# Mutating a nanobody against DHX32

The target is the helicase ATP-binding domain of human DHX32, a putative pre-mRNA-splicing factor and ATP-dependent RNA helicase.

Target sequence: MENLLQNQIVIVSGDAKCGKSAQVPQWCAEYCLSIHYQHGGVICTQVHKQTVVQLALRVADEMDVNIGHEVGYVIPFENCCTNETILRYCTDDMLQREMMSNPFLGSYGVIILDDIHERSIATDVLLGLLKDVLLARPELKLIINSSPHLISKLNSYYGNVPVIEVK

Starting nanobody, numbered sequentially along its chain: EVKLVESGGGLVQPGGSLRLSCAASGFTFSTYLMGWYRQTPGKQRDLVADIDPDGSANYGDSVKGRFTISRDNTKNTVYLQMNSLKPEDTAVYYCAAQDLDYSGSTYWGQGTQVTVSS

Backbone model:
């Protein structure tokens, strides 16, 4: 988390079978709380809708909250969020679609791109679109959960950004 | 009040065609994700097709190439053209609308029955 204080973009690298997909979004929600959601909450993307729902349910359980309250998800035609939701999970395509009405994603202070190694067309488009959003919003933080094989491509997109290896 | 009213369902023989319509009111139609889902008794609703505000469409695997979703933002209406119908397409078809803003508000119609049988 301290790299988010110093950097706008952070790449998290690690073994996919660890609990990082559940833990990193919770750490980011604590960061947003520490600044009283001054810049908004957390959105975490996944490629597959089943993974979105599974992670949202797991994290709600780990945080001891009801799904749809502090932790929720949005997938096509299914919204399990309220105005209390501070940590949202969604599919890549749903975040891209939200950008049609809100191009700068002003409701979020931290964006987490997870499952980057599964690479969808929506994920690639989203990486490009977010570059412009990050330039326009210096307060916005981006975390990319990535496999080691993608780090050089991400560095060519975003420059030399910090890489945190987690176990 | 958001209102979605489906029409165009009915009985059709295998290989036939139907065109479903969904008239929408109570929201800014041109900015919403619109879609068609279908449901058989005892099962969850399955995606048939959806269409973005800019006209980009997605289809369920079982209908790809046979069904076409379209929208007319001047009439606040979304359509589903269903060709080469099969008995497996028998279901209640529901219109859906989703706000693409932060709220993600989602609305459903009452459904229209489509029956494909000889």
């Amino acid at each position: 988390m301290e790299n988010l204080l110093q950097n706008q973009i952070v790449i998290v690298s690690g073994d996919a079978k660890c609990g990082k997909s559940a833990q990193v979004p919770q750490w980011c929600a604590e960061y947003c709380l520490s600044i009283h959601y001054q810049h908004g909450g957390v959105i975490c993307t996944q490629v597959h809708k089943q993974t979105v729902v599974q992670l949202a349910l797991r994290v709600a359980d780990e945080m001891d909250v009801n799904i749809g309250h502090e932790v929720g998800y949005v997938i096509p035609f299914e919204n399990c969020c309220t105005n209390e939701t501070i940590l949202r999970y969604c599919t890549d395509d749903m975040l891209q679609r939200e950008m049609m009405s809100n191009p700068f994603l002003g409701s979020y202070g931290v964006i987490i791109l997870d499952d980057i190694h599964e690479r969808s067309i929506a994920t690639d488009v989203l990486l490009g679109l977010l570059k412009d959003v990050l330039l326009a919003r210096p307060e916005l933080k981006l975390i990319i959960n990535s496999s080691p094989h993608l780090i050089s491509k991400l560095n060519s997109y975003y420059g030399n950004v910090p890489v945190i290896e987690v176990k | 009040e958001v209102k979605l009213v489906e029409s165009g369902g009915g009985l059709v023989q295998p290989g036939g065609s139907l065109r479903l319509s969904c008239a929408a009111s109570g929201f800014t139609f041109s900015t919403y994700l619109m879609g068609w889902y279908r449901q058989t008794p005892g099962k969850q609703r399955d995606l048939v097709a959806d269409i973005d505000p800019d006209g980009s469409a997605n289809y369920g695997d079982s209908v790809k190439g046979r069904f076409t979703i379209s929208r007319d933002n001047t009439k606040n209406t979304v359509y589903l053209q269903m060709n080469s119908l099969k008995p497996e397409d028998t279901a209640v078809y529901y219109c859906a609308a989703q706000d693409l803003d932060y709220s993600g508000s989602t609305y459903w119609g009452q459904g229209t029955q489509v029956t494909v049988s000889s």

Every structure and binding outcome here is a prediction, with no affinity measurement to support it.

## Side chains of the CDR loops

Step 1 makes the binder mutations D52E+Y102T, and the variant greatly underperforms the starting design in silico. Originally, binder D52 in CDR2 rests against target M100, while binder Y102 in CDR3 hydrogen bonds to target R88 and lies against R88, S107 and Y108. Threonine lacks tyrosine's reach and glutamate moves the charge outward, but the variant has no reliable placement, and either could be responsible. The starting design remains the incumbent, the best design so far and the basis for each new step.

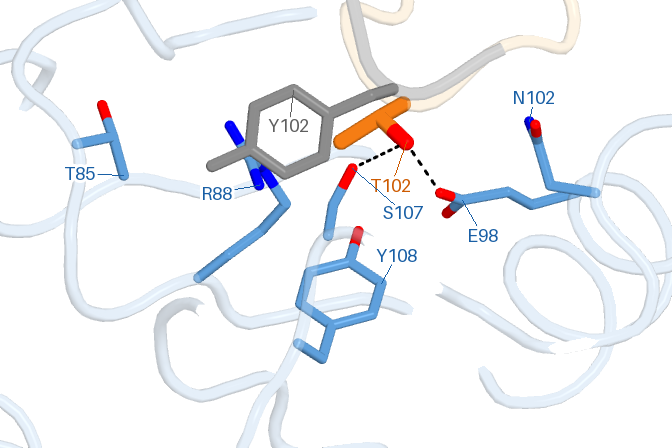
Binder Y102T is shown with the old side chain in gray, the new one in orange and target residues, including R88, S107 and Y108, in blue. Here and below, any dashes link polar atoms that lie close in one sampled model; the text counts only contacts that most of the models share.

Step 2 tests D52Y alone, and the modelled interaction gets much weaker. A large aromatic ring replaces the small acid beside target M100, and the binder's position becomes uncertain. The site may need aspartate's compact shape, its charge or both.

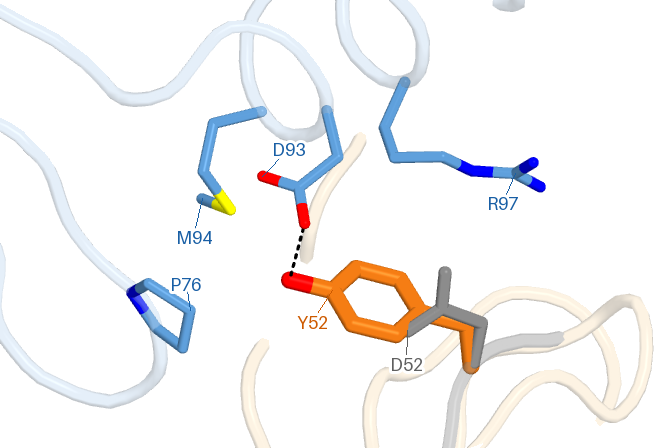
Binder D52Y appears with target P76, D93, M94 and R97, with the old binder laid onto the new pose.

In step 3, M34F+D101Y+G104S underperforms the incumbent by a wide margin in silico. Binder M34 only grazes target F77, binder D101 grazes target E98 and S101, and the backbone of binder G104 hydrogen bonds to target N79. All three replacements add bulk, so crowding is plausible, although no dependable pose is available to locate it.

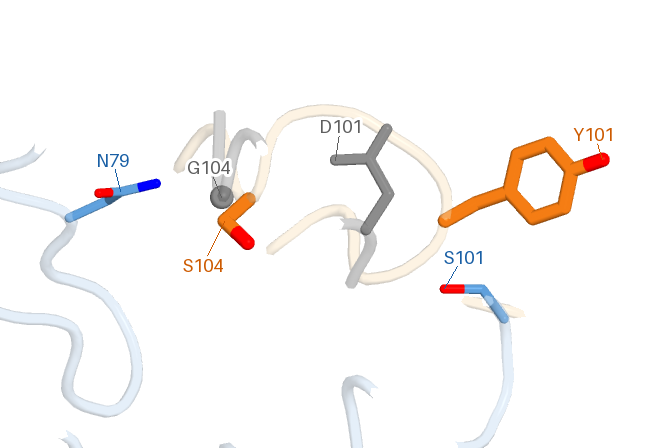
Binder G104S and D101Y are drawn with target N79 and S101.

Step 4 introduces A97Y+G104N+T106F, which makes the modelled interaction far weaker. In the incumbent, binder T106 lies against target F77, binder A97 brushes the same residue, and binder G104 bonds to target N79. The added aromatic rings might distort the base of CDR3, but the new arrangement is too uncertain to interpret.

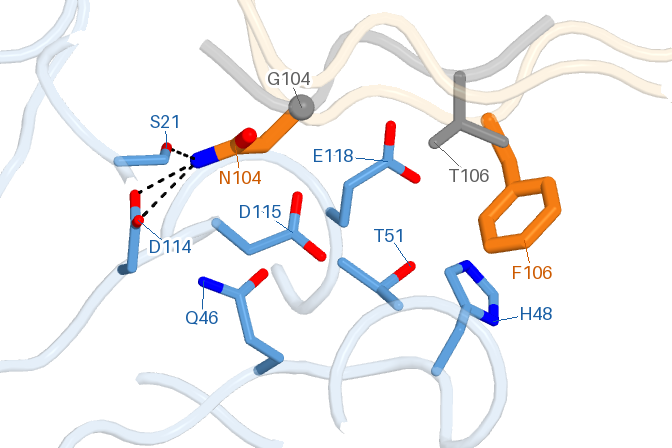
Binder G104N and T106F appear with target residues including Q46, H48, D114 and D115, with the old binder laid onto the new pose.

## Around target F77 and M100

With L33E, step 5 underperforms severely in silico. Binder L33 in CDR1 sits against target F77 and R97, and without it the model finds no convincing complex. Glutamate might seem a natural partner for arginine, but this position also faces a phenyl ring. The likely cost is putting a charge where leucine supplies a nonpolar surface.

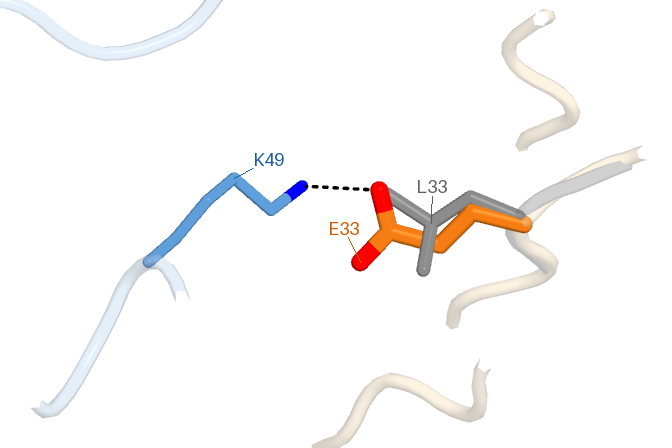
Binder L33E is shown with target K49, with the old binder laid onto the new pose.

Step 6 combines D52G+S105R+T106S, and the modelled interaction is again much weaker. The mutations trim binder side chains that meet target M100 and F77, and put a long cation where binder S105 skims target N79. Lost packing could matter, but the pose is unreliable and the effects cannot be separated.

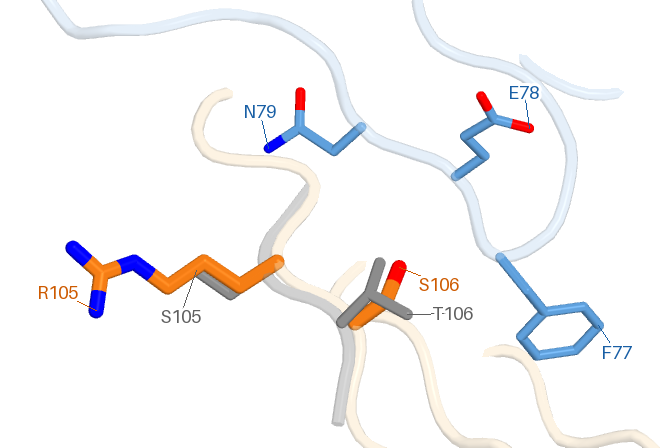
Binder T106S and S105R are drawn with target F77, E78 and N79.

Step 7, D54G, underperforms in silico, so the starting design is still the incumbent. Binder position 54 makes only marginal contact with target M100 before and after. The contacts do not explain the loss.

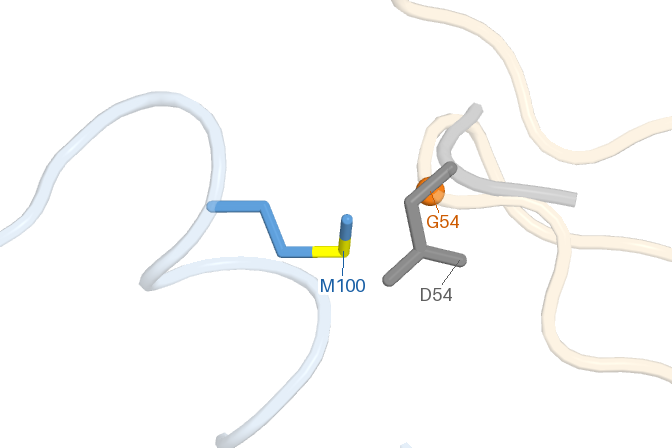
Binder D54G is shown with target M100.

## The middle and flanks of CDR3

Step 8 applies D99E+Y102P+T106V, which slightly outperforms the incumbent in silico and replaces it. Binder position 99 has no persistent target contact in either form. Binder P102 gives up the tyrosine's contacts with target R88, S107 and Y108 and settles against target E98. Binder V106 keeps target F77 and adds E78. Proline may stiffen the loop, and exchanging threonine's hydroxyl for a methyl may suit the aromatic neighbour, but no one mutation can claim the small gain.

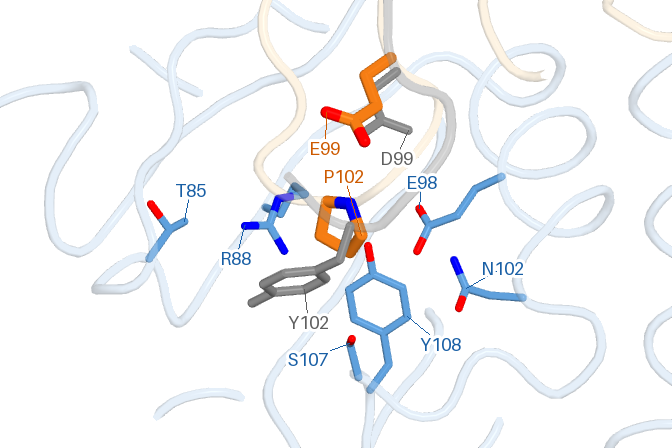
Binder Y102P and D99E appear with target residues including R88, E98, S107 and Y108.

The modelled interaction gets weaker when step 9 adds D52G+V106S to this new incumbent. Here binder D52 forms a salt bridge with target R97 as well as meeting M100, and glycine retains only a faint contact with R97. Binder S106 stays against target F77 and hydrogen bonds to its backbone, but loses E78. Binder L33 gains contacts with target P76 and M94, and binder Y37 bonds to the P76 backbone, yet these additions apparently do not compensate.

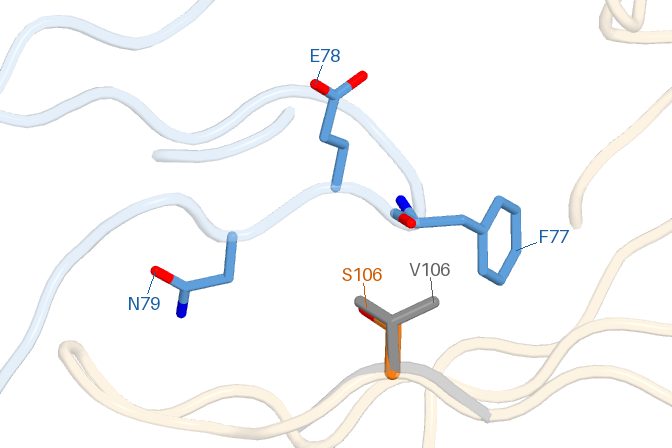
Binder V106S is drawn with target F77, E78 and N79.

Step 10, S103E+G104Q, roughly matches the incumbent in silico and is not kept. Binder Q104 preserves the backbone hydrogen bond to target N79, reaches V74 and bonds to R88, while the backbone of binder E103 also bonds to target N79. Elsewhere, binder L100 loses its bond to target S101, and binder P102 leaves target E98. Binder D101 gains a bond to target N102 but approaches the like charge of E98. Gains and costs seem to cancel, and glycine is evidently not essential at binder position 104.

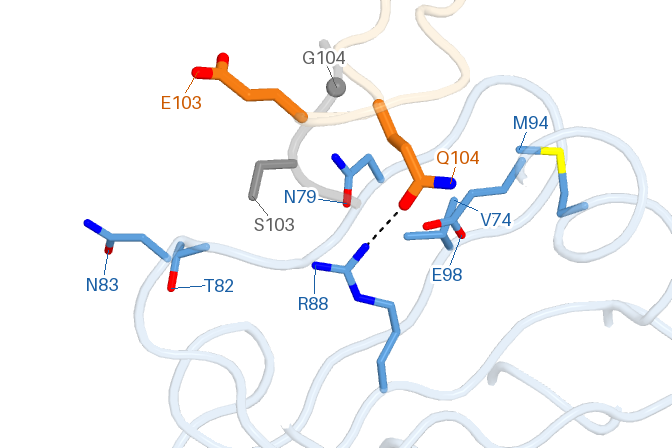
Binder G104Q and S103E appear with target residues including V74, N79, N83 and R88.

In step 11, D52G+P102F underperforms the incumbent in silico. Binder F102 recovers the aromatic contacts with target R88, S107 and Y108, and binder L33 and Y37 gain the same contacts as in step 9. However, binder position 52 loses its salt bridge and its contact with target M100, while CDR3 gives up contacts with target E78, E98 and S101. D52G is a reasonable suspect because steps 9 and 11 share it, although neither isolates it.

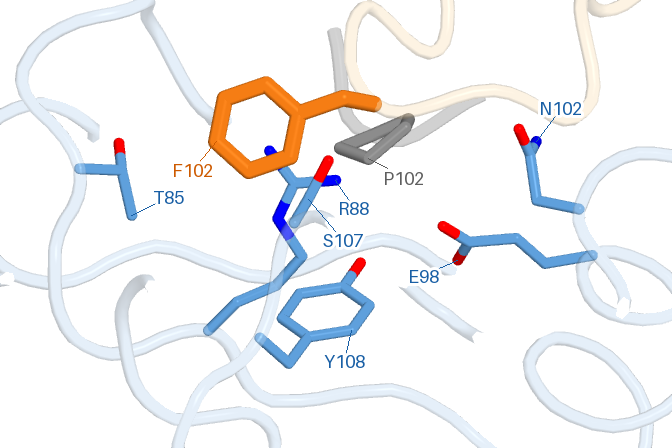
Binder P102F is shown with target residues including R88, E98, S107 and Y108.

## The polar surface facing the CDR3 tip

Step 12 makes D54G+S103N, and the modelled interaction gets stronger, so both mutations are carried forward. Binder S103 only brushes target N79 and N83, whereas N103 lies against target T82 and hydrogen bonds to N83 and R88. Its amide can both donate and accept hydrogen bonds, which suits this polar patch. The backbone of binder P102 also gains a bond to target N79, while that of binder L100 loses its bond to target S101. Binder G54 remains peripheral and was unfavorable alone in step 7, so S103N is the likelier source of the gain, though it is not tested separately.

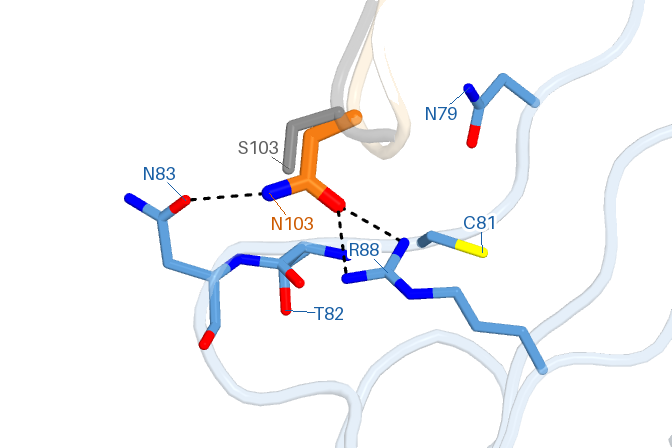
Binder S103N is drawn with target N79, C81, T82, N83 and R88.

Step 13 tests D101E, which outperforms the incumbent in silico and takes its place. Either acid hydrogen bonds to target N102, but with glutamate the backbone of binder L100 regains its bond to target S101. The extra methylene probably lets the loop satisfy both partners at once.

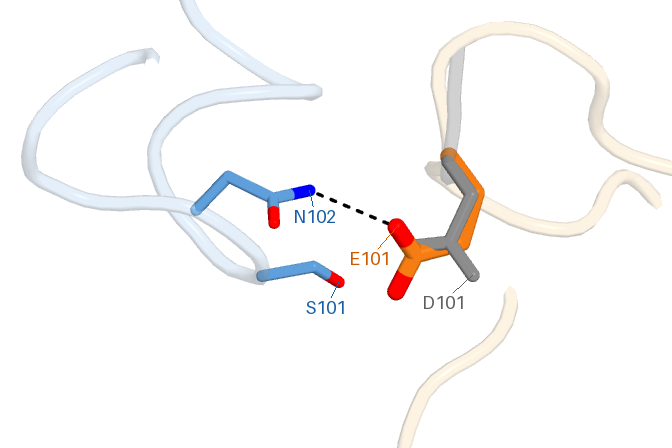
Binder D101E is shown with target S101 and N102.

With P102N+V106I in step 14, the modelled interaction becomes far weaker. Binder N102 meets target R88 and bonds to S107, but loses the proline's contact with target E98 and its backbone bonds to N79 and R88. Binder I106 keeps valine's contacts and adds target N79. Hydrogen bonds from binder Q98, E101 and N103 to target I75, N102 and T82, respectively, disappear, and a restored salt bridge between binder D52 and target R97 does not make up for them. Such scattered losses suggest that one or both mutations shift the whole loop.

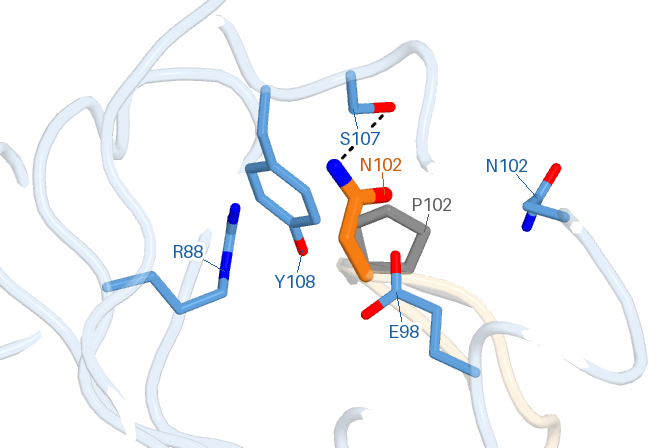
Binder P102N appears with target R88, E98, N102, S107 and Y108.

Step 15, L33D+D52V+N103G, greatly underperforms in silico and is discarded. It puts an acid where binder L33 meets target F77 and R97, replaces the aspartate beside target M100, and removes the amide facing target T82, N83 and R88. Each could be harmful, and no trustworthy pose emerges to distinguish them.

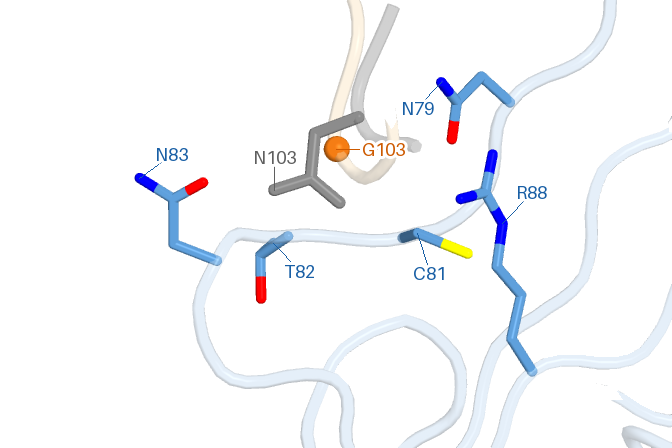
Binder N103G is drawn with target N79, C81, T82, N83 and R88.

## The whole interface

The best design is the incumbent from step 13. It carries D54G+D99E+D101E+Y102P+S103N+T106V and far outperforms the starting nanobody in silico, with a confidently predicted interface.

Final sequence: EVKLVESGGGLVQPGGSLRLSCAASGFTFSTYLMGWYRQTPGKQRDLVADIDPGGSANYGDSVKGRFTISRDNTKNTVYLQMNSLKPEDTAVYYCAAQELEPNGSVYWGQGTQVTVSS

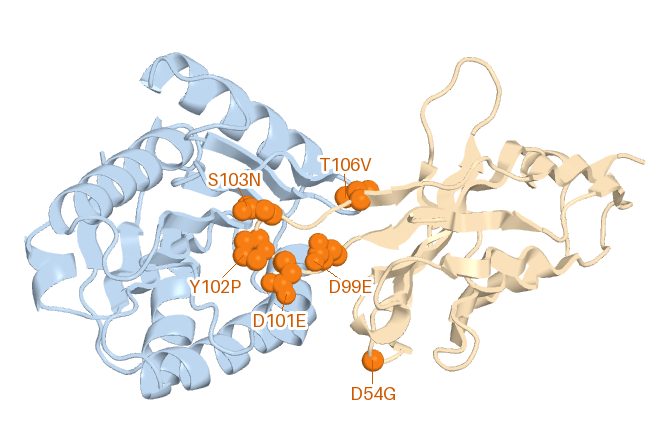
The final complex shows the target in pale blue and the binder in pale orange, with side chains that differ from the start as orange spheres.

The predictions favor a largely nonpolar enclosure for target F77, built from binder L33, Y37, A96, V106 and W108. Binder D50 and Q98 complete it, with D50 forming a salt bridge to target R97 and Q98 bonding to the target backbone at I75 and F77. Binder D52 and P53 cover target M100.

At the binder's CDR3 tip, the models favor a loop that makes its hydrogen bonds together. L100 rests on target R97 and bonds to S101, a long acid at 101 reaches target N102, proline at 102 presents its backbone to target N79 and R88, and a short amide at 103 engages target T82, N83 and R88. Binder position 104 bonds to target N79 through its backbone, as either glycine or glutamine.

The predictions argue against an acid at binder position 33 and against replacing binder D52, since every variant that does either underperforms. Serine or side chains larger than valine at binder position 106 also warrant caution, although they appear only alongside other mutations.